# Mutating a minibinder against Porphyromonas macacae HmuY

Target HmuY: MKTKIYTALMAVLFLSLTSCDKDNKKEKEPTPTPPSATLKEITINASDYAKWTYVNLKTGEMKSFFDFSDCNYFKDGKIVETKPARGKESDLAGFEWHIALNHAFIRTNGGEAIETAVKDLNTAPIPESGYEKDKLVENKVLIDMTFMMQGKMGYAAKSYVNPALFKAYEHIKTGGMPPVEYKPTGKVMVLKCKDGSVAKLKFGNFYKEGKAGYVALSYLFFPAK

Starting binder: MKRKDEKIKKKLWKALKKLAEKNAPFIEDEDDVLNRIWDVFMQRLESEDDGEEYLEEFIRLAE

The predicted pose of the binder on its target:
């Protein structure tokens, strides 16, 4: 069968049968190309552990504010003090934003995100399902190291972080100082914003002149209709 | 000298690791917490006149 099909395909039927037209056509049916968008490239300064940098993906504008959570100070594995938030949500009043970063932690503004297997922004699909919303984490984001010399470490009591976008960087053990290197996977992330806007995001270098938390981002932004 | 520097680095590493172990709320976060501690500590050493005293005091408190 295969030999006759190849012979027919070489001479007559190569157009359809050896490729199992249904299967190949199904496998080769591309996700519809999104409307054209201009590639944007920014560097996000997420290096201040006390702050989140909020990004308007439509404009590329960025603003940084102190974390909005109460801060739990841990000493010897126990909370010994809680201080009120240094920042407040009203600091964002009048500022449109789509993602915010604190070091490698990323959150959305009521959006949802998914990791794709594709590393090229233009060919990456926009999946129909499998998106993850931000999840609440408690005492996970370190936001105050002022009292480090007293052995107290201040954590955001509550933070929303996106688990799909957190996969943008591999945490590579170095065996030295510092013990972790943050390497981009290069996989395109897709963000669906609450207003219906969509972004394809490719996270790049995490370092600028050897300093962590300077996040390179290449992206395509598709406004809501 | 270089050998003194290596001894100081090892003492600093031990102190930073001990601080991270004591103050990471979740064990899986320890290395990432240590990275953040390292970054802040190095920024302090580079920007402060009292960096050597800060280093020595930090090592003492962690032991």
């Amino acid at each position: 069968m295969k030999t006759k099909i190849y012979t027919a395909l070489m001479a007559v039927l190569f157009l359809s049968l050896t490729s199992c037209d249904k299967d190949n056509k199904k496998e080769k049916e591309p996700t519809p190309t999104p409307p054209s968008a201009t590639l944007k490239e920014i560097t996000i300064n997420a290096s201040d552990y006390a702050k989140w940098t909020y990004v308007n993906l439509k404009t590329g504008e960025m603003k940084s504010f102190f974390d909005f959570s109460d801060c739990n100070y841990f000493k010897d594995g126990k909370i010994v003090e809680t201080k009120p938030a240094r920042g407040k949500e009203s600091d964002l009043a009048g500022f449109e934003w789509h993602i915010a970063l604190n070091h490698a932690f990323i959150r959305t503004n009521g959006g949802e995100a998914i990791e794709t297997a594709v590393k090229d922004l233009n060919t990456a699909p926009i999946p129909e399902s499998g998106y993850e919303k931000d999840k609440l984490v408690e005492n996970k984001v370190l936001i105050d190291m002022t009292f480090m010399m007293q052995g107290k470490m201040g954590y955001a009591a509550k933070s929303y972080v996106n688990p799909a976008l957190f996969k943008a960087y591999e945490h590579i053990k170095t065996g030295g100082m510092p013990p972790v290197e943050y390497k981009p996977t290069g996989k395109v992330m897709v963000l669906k914003c609450k207003d219906g806007s969509v972004a394809k995001l490719k996270f790049g270098n995490f370092y600028k002149e050897g300093k962590a938390g300077y996040v390179a981002l290449s992206y395509l932004f598709f406004p809501a209709k | 000298m270089k050998r003194k520097d290596e001894k100081i680095k090892k003492k600093l590493w031990k102190a930073l690791k001990k601080l991270a172990e004591k103050n990471a709320p979740f064990i899986e976060d320890e290395d990432d917490v240590l990275n953040r501690i390292w970054d802040v500590f190095m920024q302090r050493l580079e920007s402060e006149d009292d960096g050597e005293e800060y280093l020595e005091e930090f090592i003492r408190l962690a032991e």

All structures and mutation effects here are computed predictions, not measurements.

## Step 1

In binder helix 2, D32 hydrogen-bonds to target H171 and Y182, and V33 rests on target Y155. What do D32→E and V33→D do?

Prediction: A gain, and the pair enters the parent, the best design so far. E32 hydrogen-bonds to target H103 and Y182, and D33 to target Y155. Longer reach or the new polar partnership could be responsible.

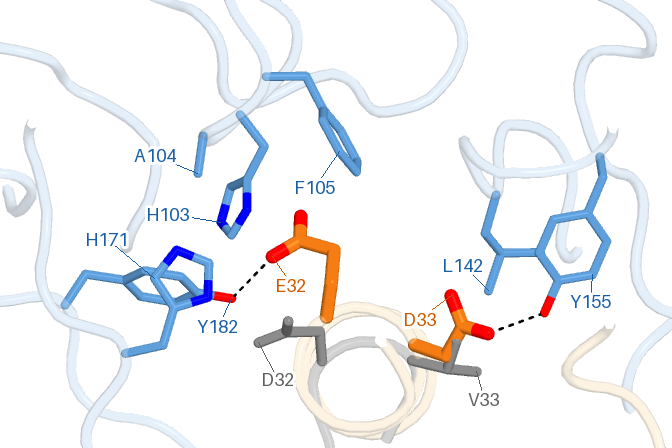
D32→E and V33→D (old side chains gray, new orange) with target H103, Y155, H171 and Y182 (blue). Dashes in these pictures mark polar contacts in a single prediction; a bond that most other predictions lack is treated as absent in the text.

## Step 2

Binder loop residue F26 lies against target E138, N139 and K140. How does F26→D fare?

Prediction: Advantageous, so it is kept. D26 has no lasting target contact, though binder N23 gains contacts with target K75, G77 and G151. Aspartate may suit these polar surroundings better than an aromatic ring.

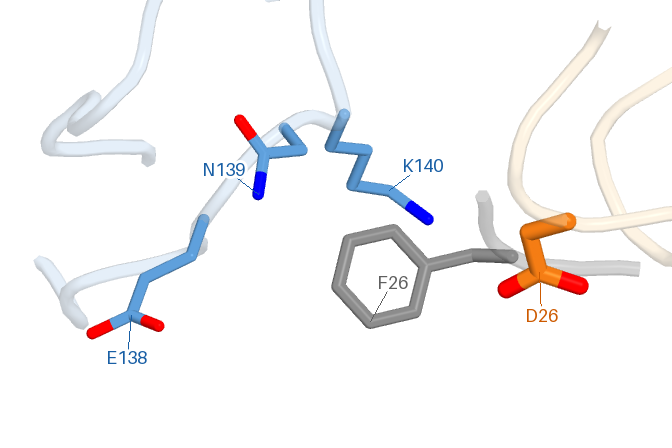
F26→D with target E138, N139 and K140.

## Step 3

F58, in binder helix 3, touches target M148 and M149. What follows from F58→W?

Prediction: It is tolerated without clear benefit, and the parent stays. Tryptophan meets the same methionines, so its extra bulk seems to add little.

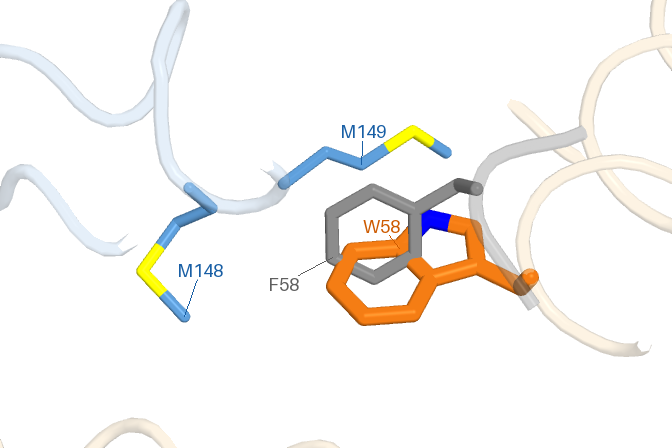
F58→W with target M148 and M149.

## Step 4

In binder helix 2, D31 forms a salt bridge with target K173, and N35 hydrogen-bonds to the target's V180 backbone. What about D31→I with N35→D?

Prediction: A loss, so the parent stands. D35 bonds to target Y182 instead, while I31 touches K173 but cannot pair with its charge. The missing salt bridge is a plausible cause.

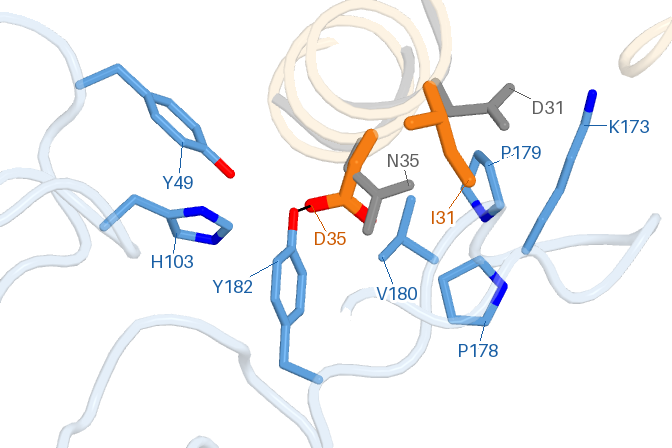
D31→I and N35→D with target K173, V180 and Y182.

## Step 5

Binder R36, in helix 2, hydrogen-bonds to target N102 and the L142 backbone and lies against target Y49 and F105. E57, in helix 3, touches target M149. What happens with R36→L and E57→L?

Prediction: Strongly damaging, and both are dropped. L36 touches target H103 and L142 without hydrogen bonds, and L57 only grazes M149. Arginine's combination of reach and polar bonding is probably the greater loss, though the pair cannot be separated.

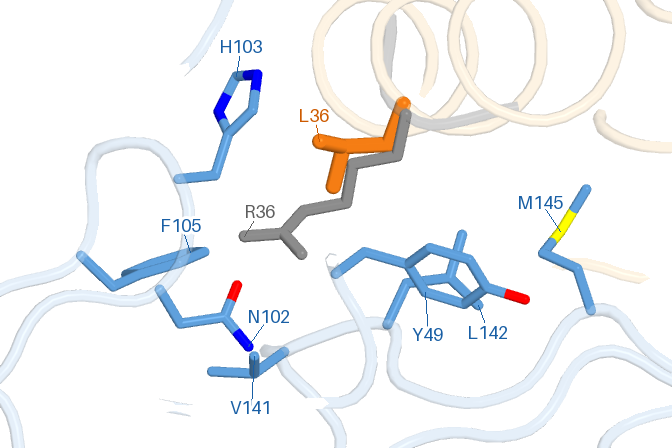
R36→L with target Y49, N102, H103 and L142.

## Step 6

L19, in binder helix 1, skims target M148 and M153, while V40, in helix 2, meets target Y49 and M145. How do L19→F and V40→M fare?

Prediction: Predicted affinity rises, and both join the parent. F19 settles against target M145, M148, G151 and M153, and M40 extends to target L142, I143 and D144. Either larger side chain may cover this methionine-rich surface better.

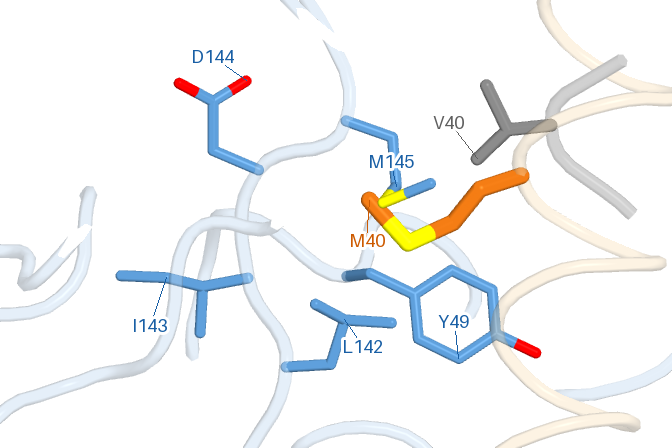
V40→M with target Y49 and L142 through M145.

## Step 7

N23, in binder helix 1, hydrogen-bonds to the target backbone at D76 and G77. E46, in helix 2, brushes target K211. What do N23→R and E46→W bring?

Prediction: A large loss, leaving the parent unchanged. R23 keeps the G77 bond but loses the one to D76, and binder K22 loses its salt bridge to that same residue. W46 finds no stable partner. Disturbing this target loop probably contributes.

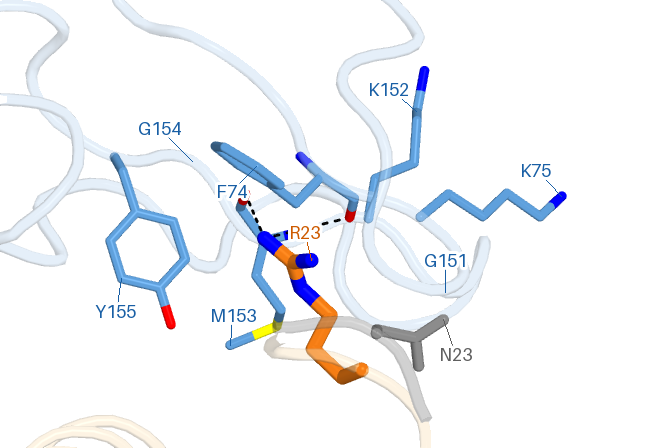
N23→R with target F74, K75, M153 and Y155.

## Step 8

Binder L16, in helix 1, scarcely reaches target M148, and E46 is just as loosely placed by target K211. What comes of L16→W with E46→G?

Prediction: Predicted affinity falls sharply, and neither is kept. W16 only grazes target P179, and binder E32 loses a hydrogen bond to target H171. The contacts explain little, but tryptophan may crowd the fold or glycine may loosen helix 2.

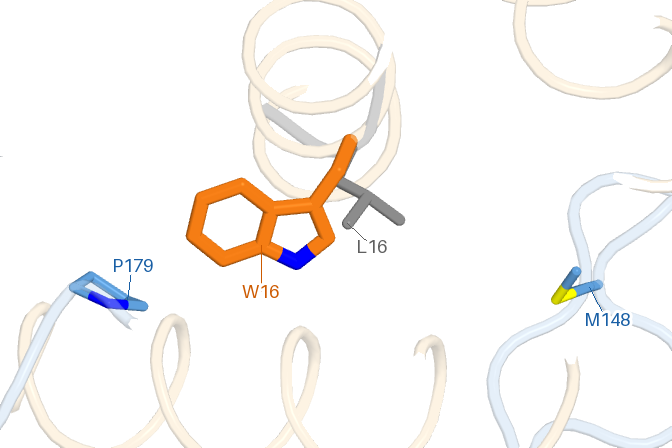
L16→W with target M148 and P179.

## Step 9

Binder N35 sits against target P179 and V180, bonding to the latter's backbone. What does N35→D do alone?

Prediction: A gain, carried into the parent. D35 keeps those contacts and adds a hydrogen bond to target Y182, whose hydroxyl likely suits a carboxylate. This points to D31→I as the liability in step 4, although that parent differed.

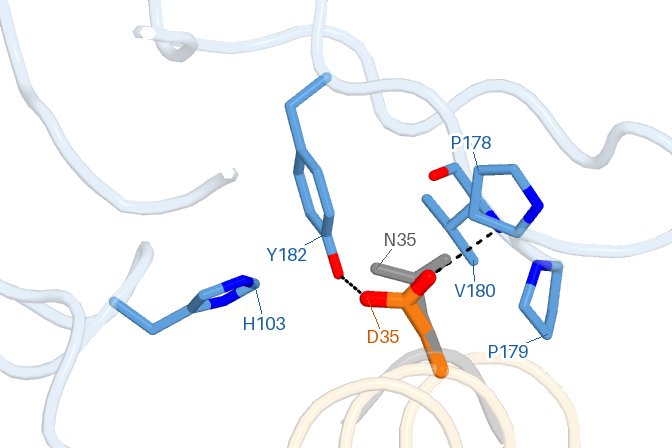
N35→D with target P179, V180 and Y182.

## Step 10

Binder E32, early in helix 2, now hydrogen-bonds to target H171 and Y182. How does E32→P fare?

Prediction: Damaging, so E32 stays. Proline makes no steady contact, and binder D33 loses its bond to target Y155. Lost hydrogen bonds probably matter, perhaps along with proline's constraint on the backbone.

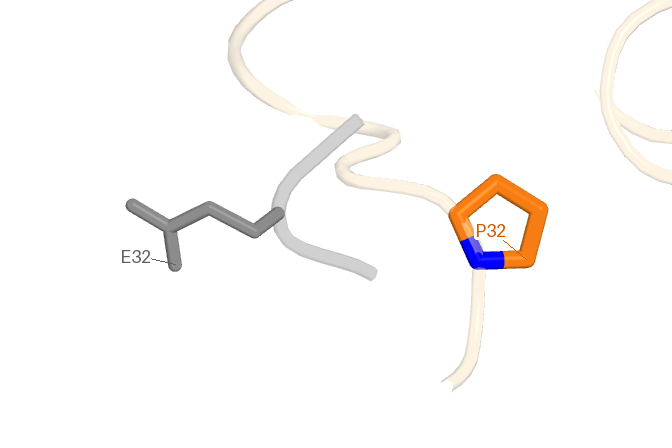
E32→P, with the old binder laid onto the new pose and no target residue near enough to draw.

## Step 11

Binder F19 lies among target M145, M148 and M153, and F41, in helix 2, also touches M148. What follows from F19→G and F41→I?

Prediction: A large loss, and the parent is retained. G19 hardly reaches M153, and I41 has no lasting contact. Removing both rings probably leaves the methionines poorly covered, and glycine may weaken helix 1.

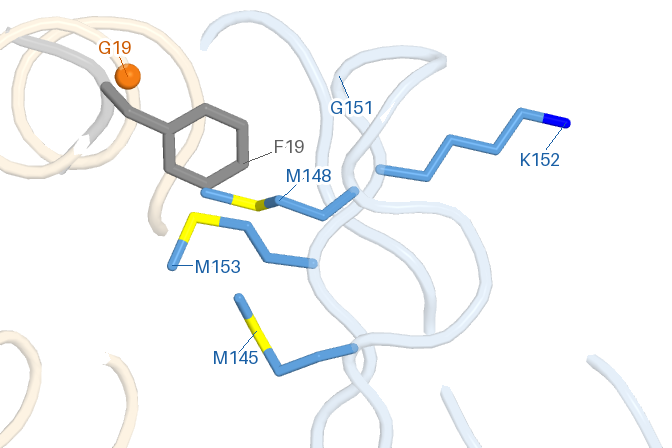
F19→G with target M145, M148 and M153.

## Step 12

Binder L16 lightly touches target M148 and M177, while F58 rests on target M148 and M149. What about L16→N with F58→M?

Prediction: Predicted affinity falls, so both are discarded. N16 only brushes M148, and M58 keeps M148 but loses M149. Reduced hydrophobic packing at either position could account for it.

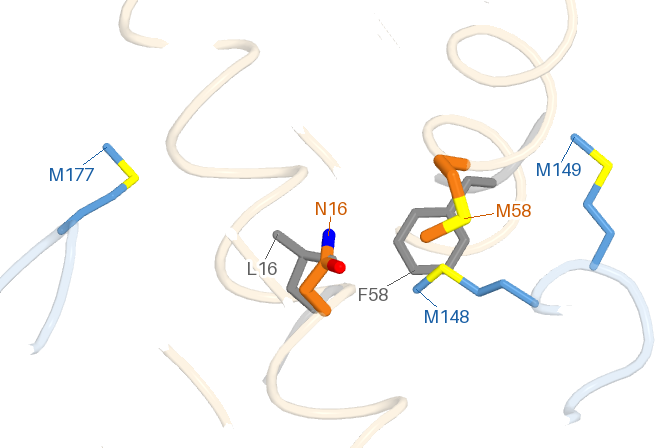
L16→N and F58→M with target M148, M149 and M177.

## Step 13

Binder F19 covers the target's methionine patch, and N23 bonds to the target backbone at D76 and G77. What do F19→L and N23→Q do?

Prediction: The pair is damaging and is not adopted. L19 retains only target M153, and Q23 trades its loop bonds for one to target Y155. Both the smaller hydrophobe and the longer amide may fit less well.

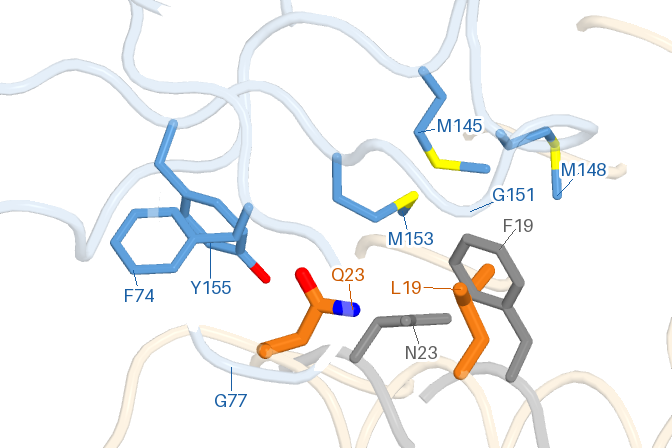
F19→L and N23→Q with target G77, M145, M148, M153 and Y155.

## Step 14

Binder loop residue P25 nestles against target F74 and Y155, and D35 hydrogen-bonds to target V180 and Y182. How do P25→Y and D35→I fare?

Prediction: A large loss, so the parent stands. Y25 only skims Y155, while I35 keeps its packing but forms no hydrogen bonds. Altered loop shape, lost polar bonding or both may be responsible.

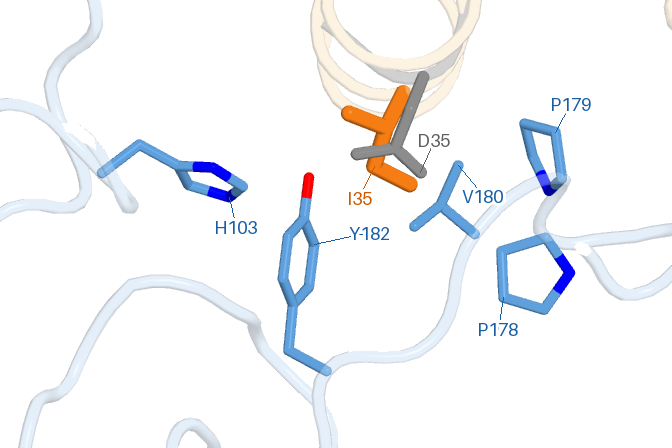
D35→I with target H103, P179, V180 and Y182.

## Step 15

Besides its bonds to target D76 and G77, binder N23 touches target K75, G151 and M153. What does N23→W do alone?

Prediction: Strongly damaging, and N23 is kept. Tryptophan still touches K75 and G151 but loses the hydrogen bonds. With steps 7 and 13, this suggests that asparagine's short amide fits the loop particularly well.

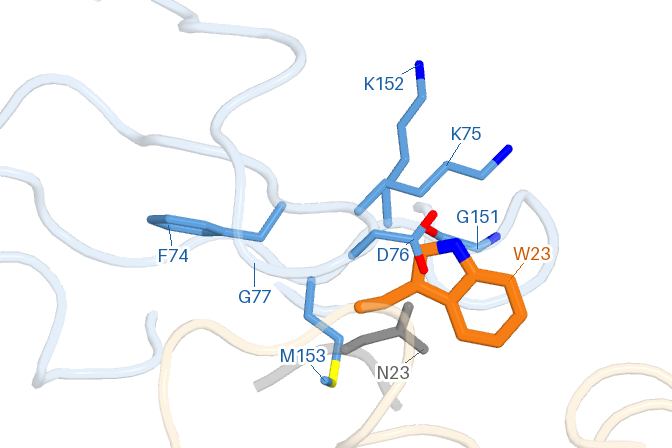
N23→W with target K75, D76, G77 and G151.

## The resulting design

The best design comes from step 9 and is a large predicted gain over the start, with a confidently modelled interface. It carries L19→F, F26→D, D32→E, V33→D, N35→D and V40→M.

Final binder: MKRKDEKIKKKLWKALKKFAEKNAPDIEDEDEDLDRIWDMFMQRLESEDDGEEYLEEFIRLAE

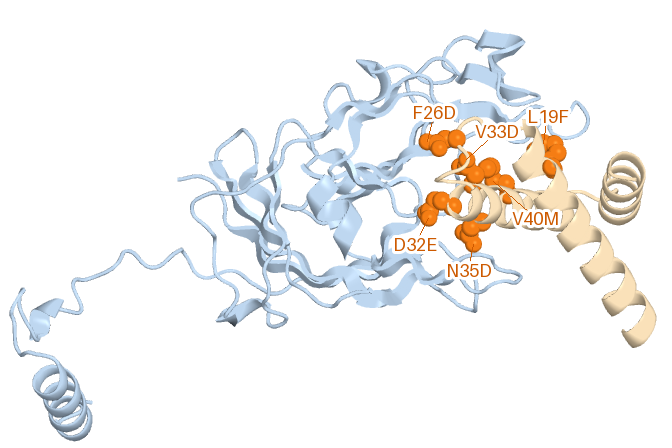
The final complex, with the target pale blue, the binder pale orange and mutated side chains as orange spheres.

## What HmuY wants from a binder

The predictions favor substantial hydrophobic side chains over target M145, M148, M149 and M153, supplied by binder F19, M40, F41 and F58. That evidence comes mostly from paired mutations, and tryptophan at binder position 58 adds no clear benefit.

Along binder helix 2, they favor acids at 31, 32, 33 and 35, facing target K173, H171, Y155 and Y182, with R36 reaching target N102 and L142. They also favor binder N23 against the target's D76 loop, aspartate over phenylalanine at 26, and possibly proline at 25.

In the binder, the predictions argue against enlarging N23 or placing proline at 32. Less directly, they disfavor hydrophobic replacements at 31, 35 and 36, glycine within the helices, and tryptophan or asparagine at 16.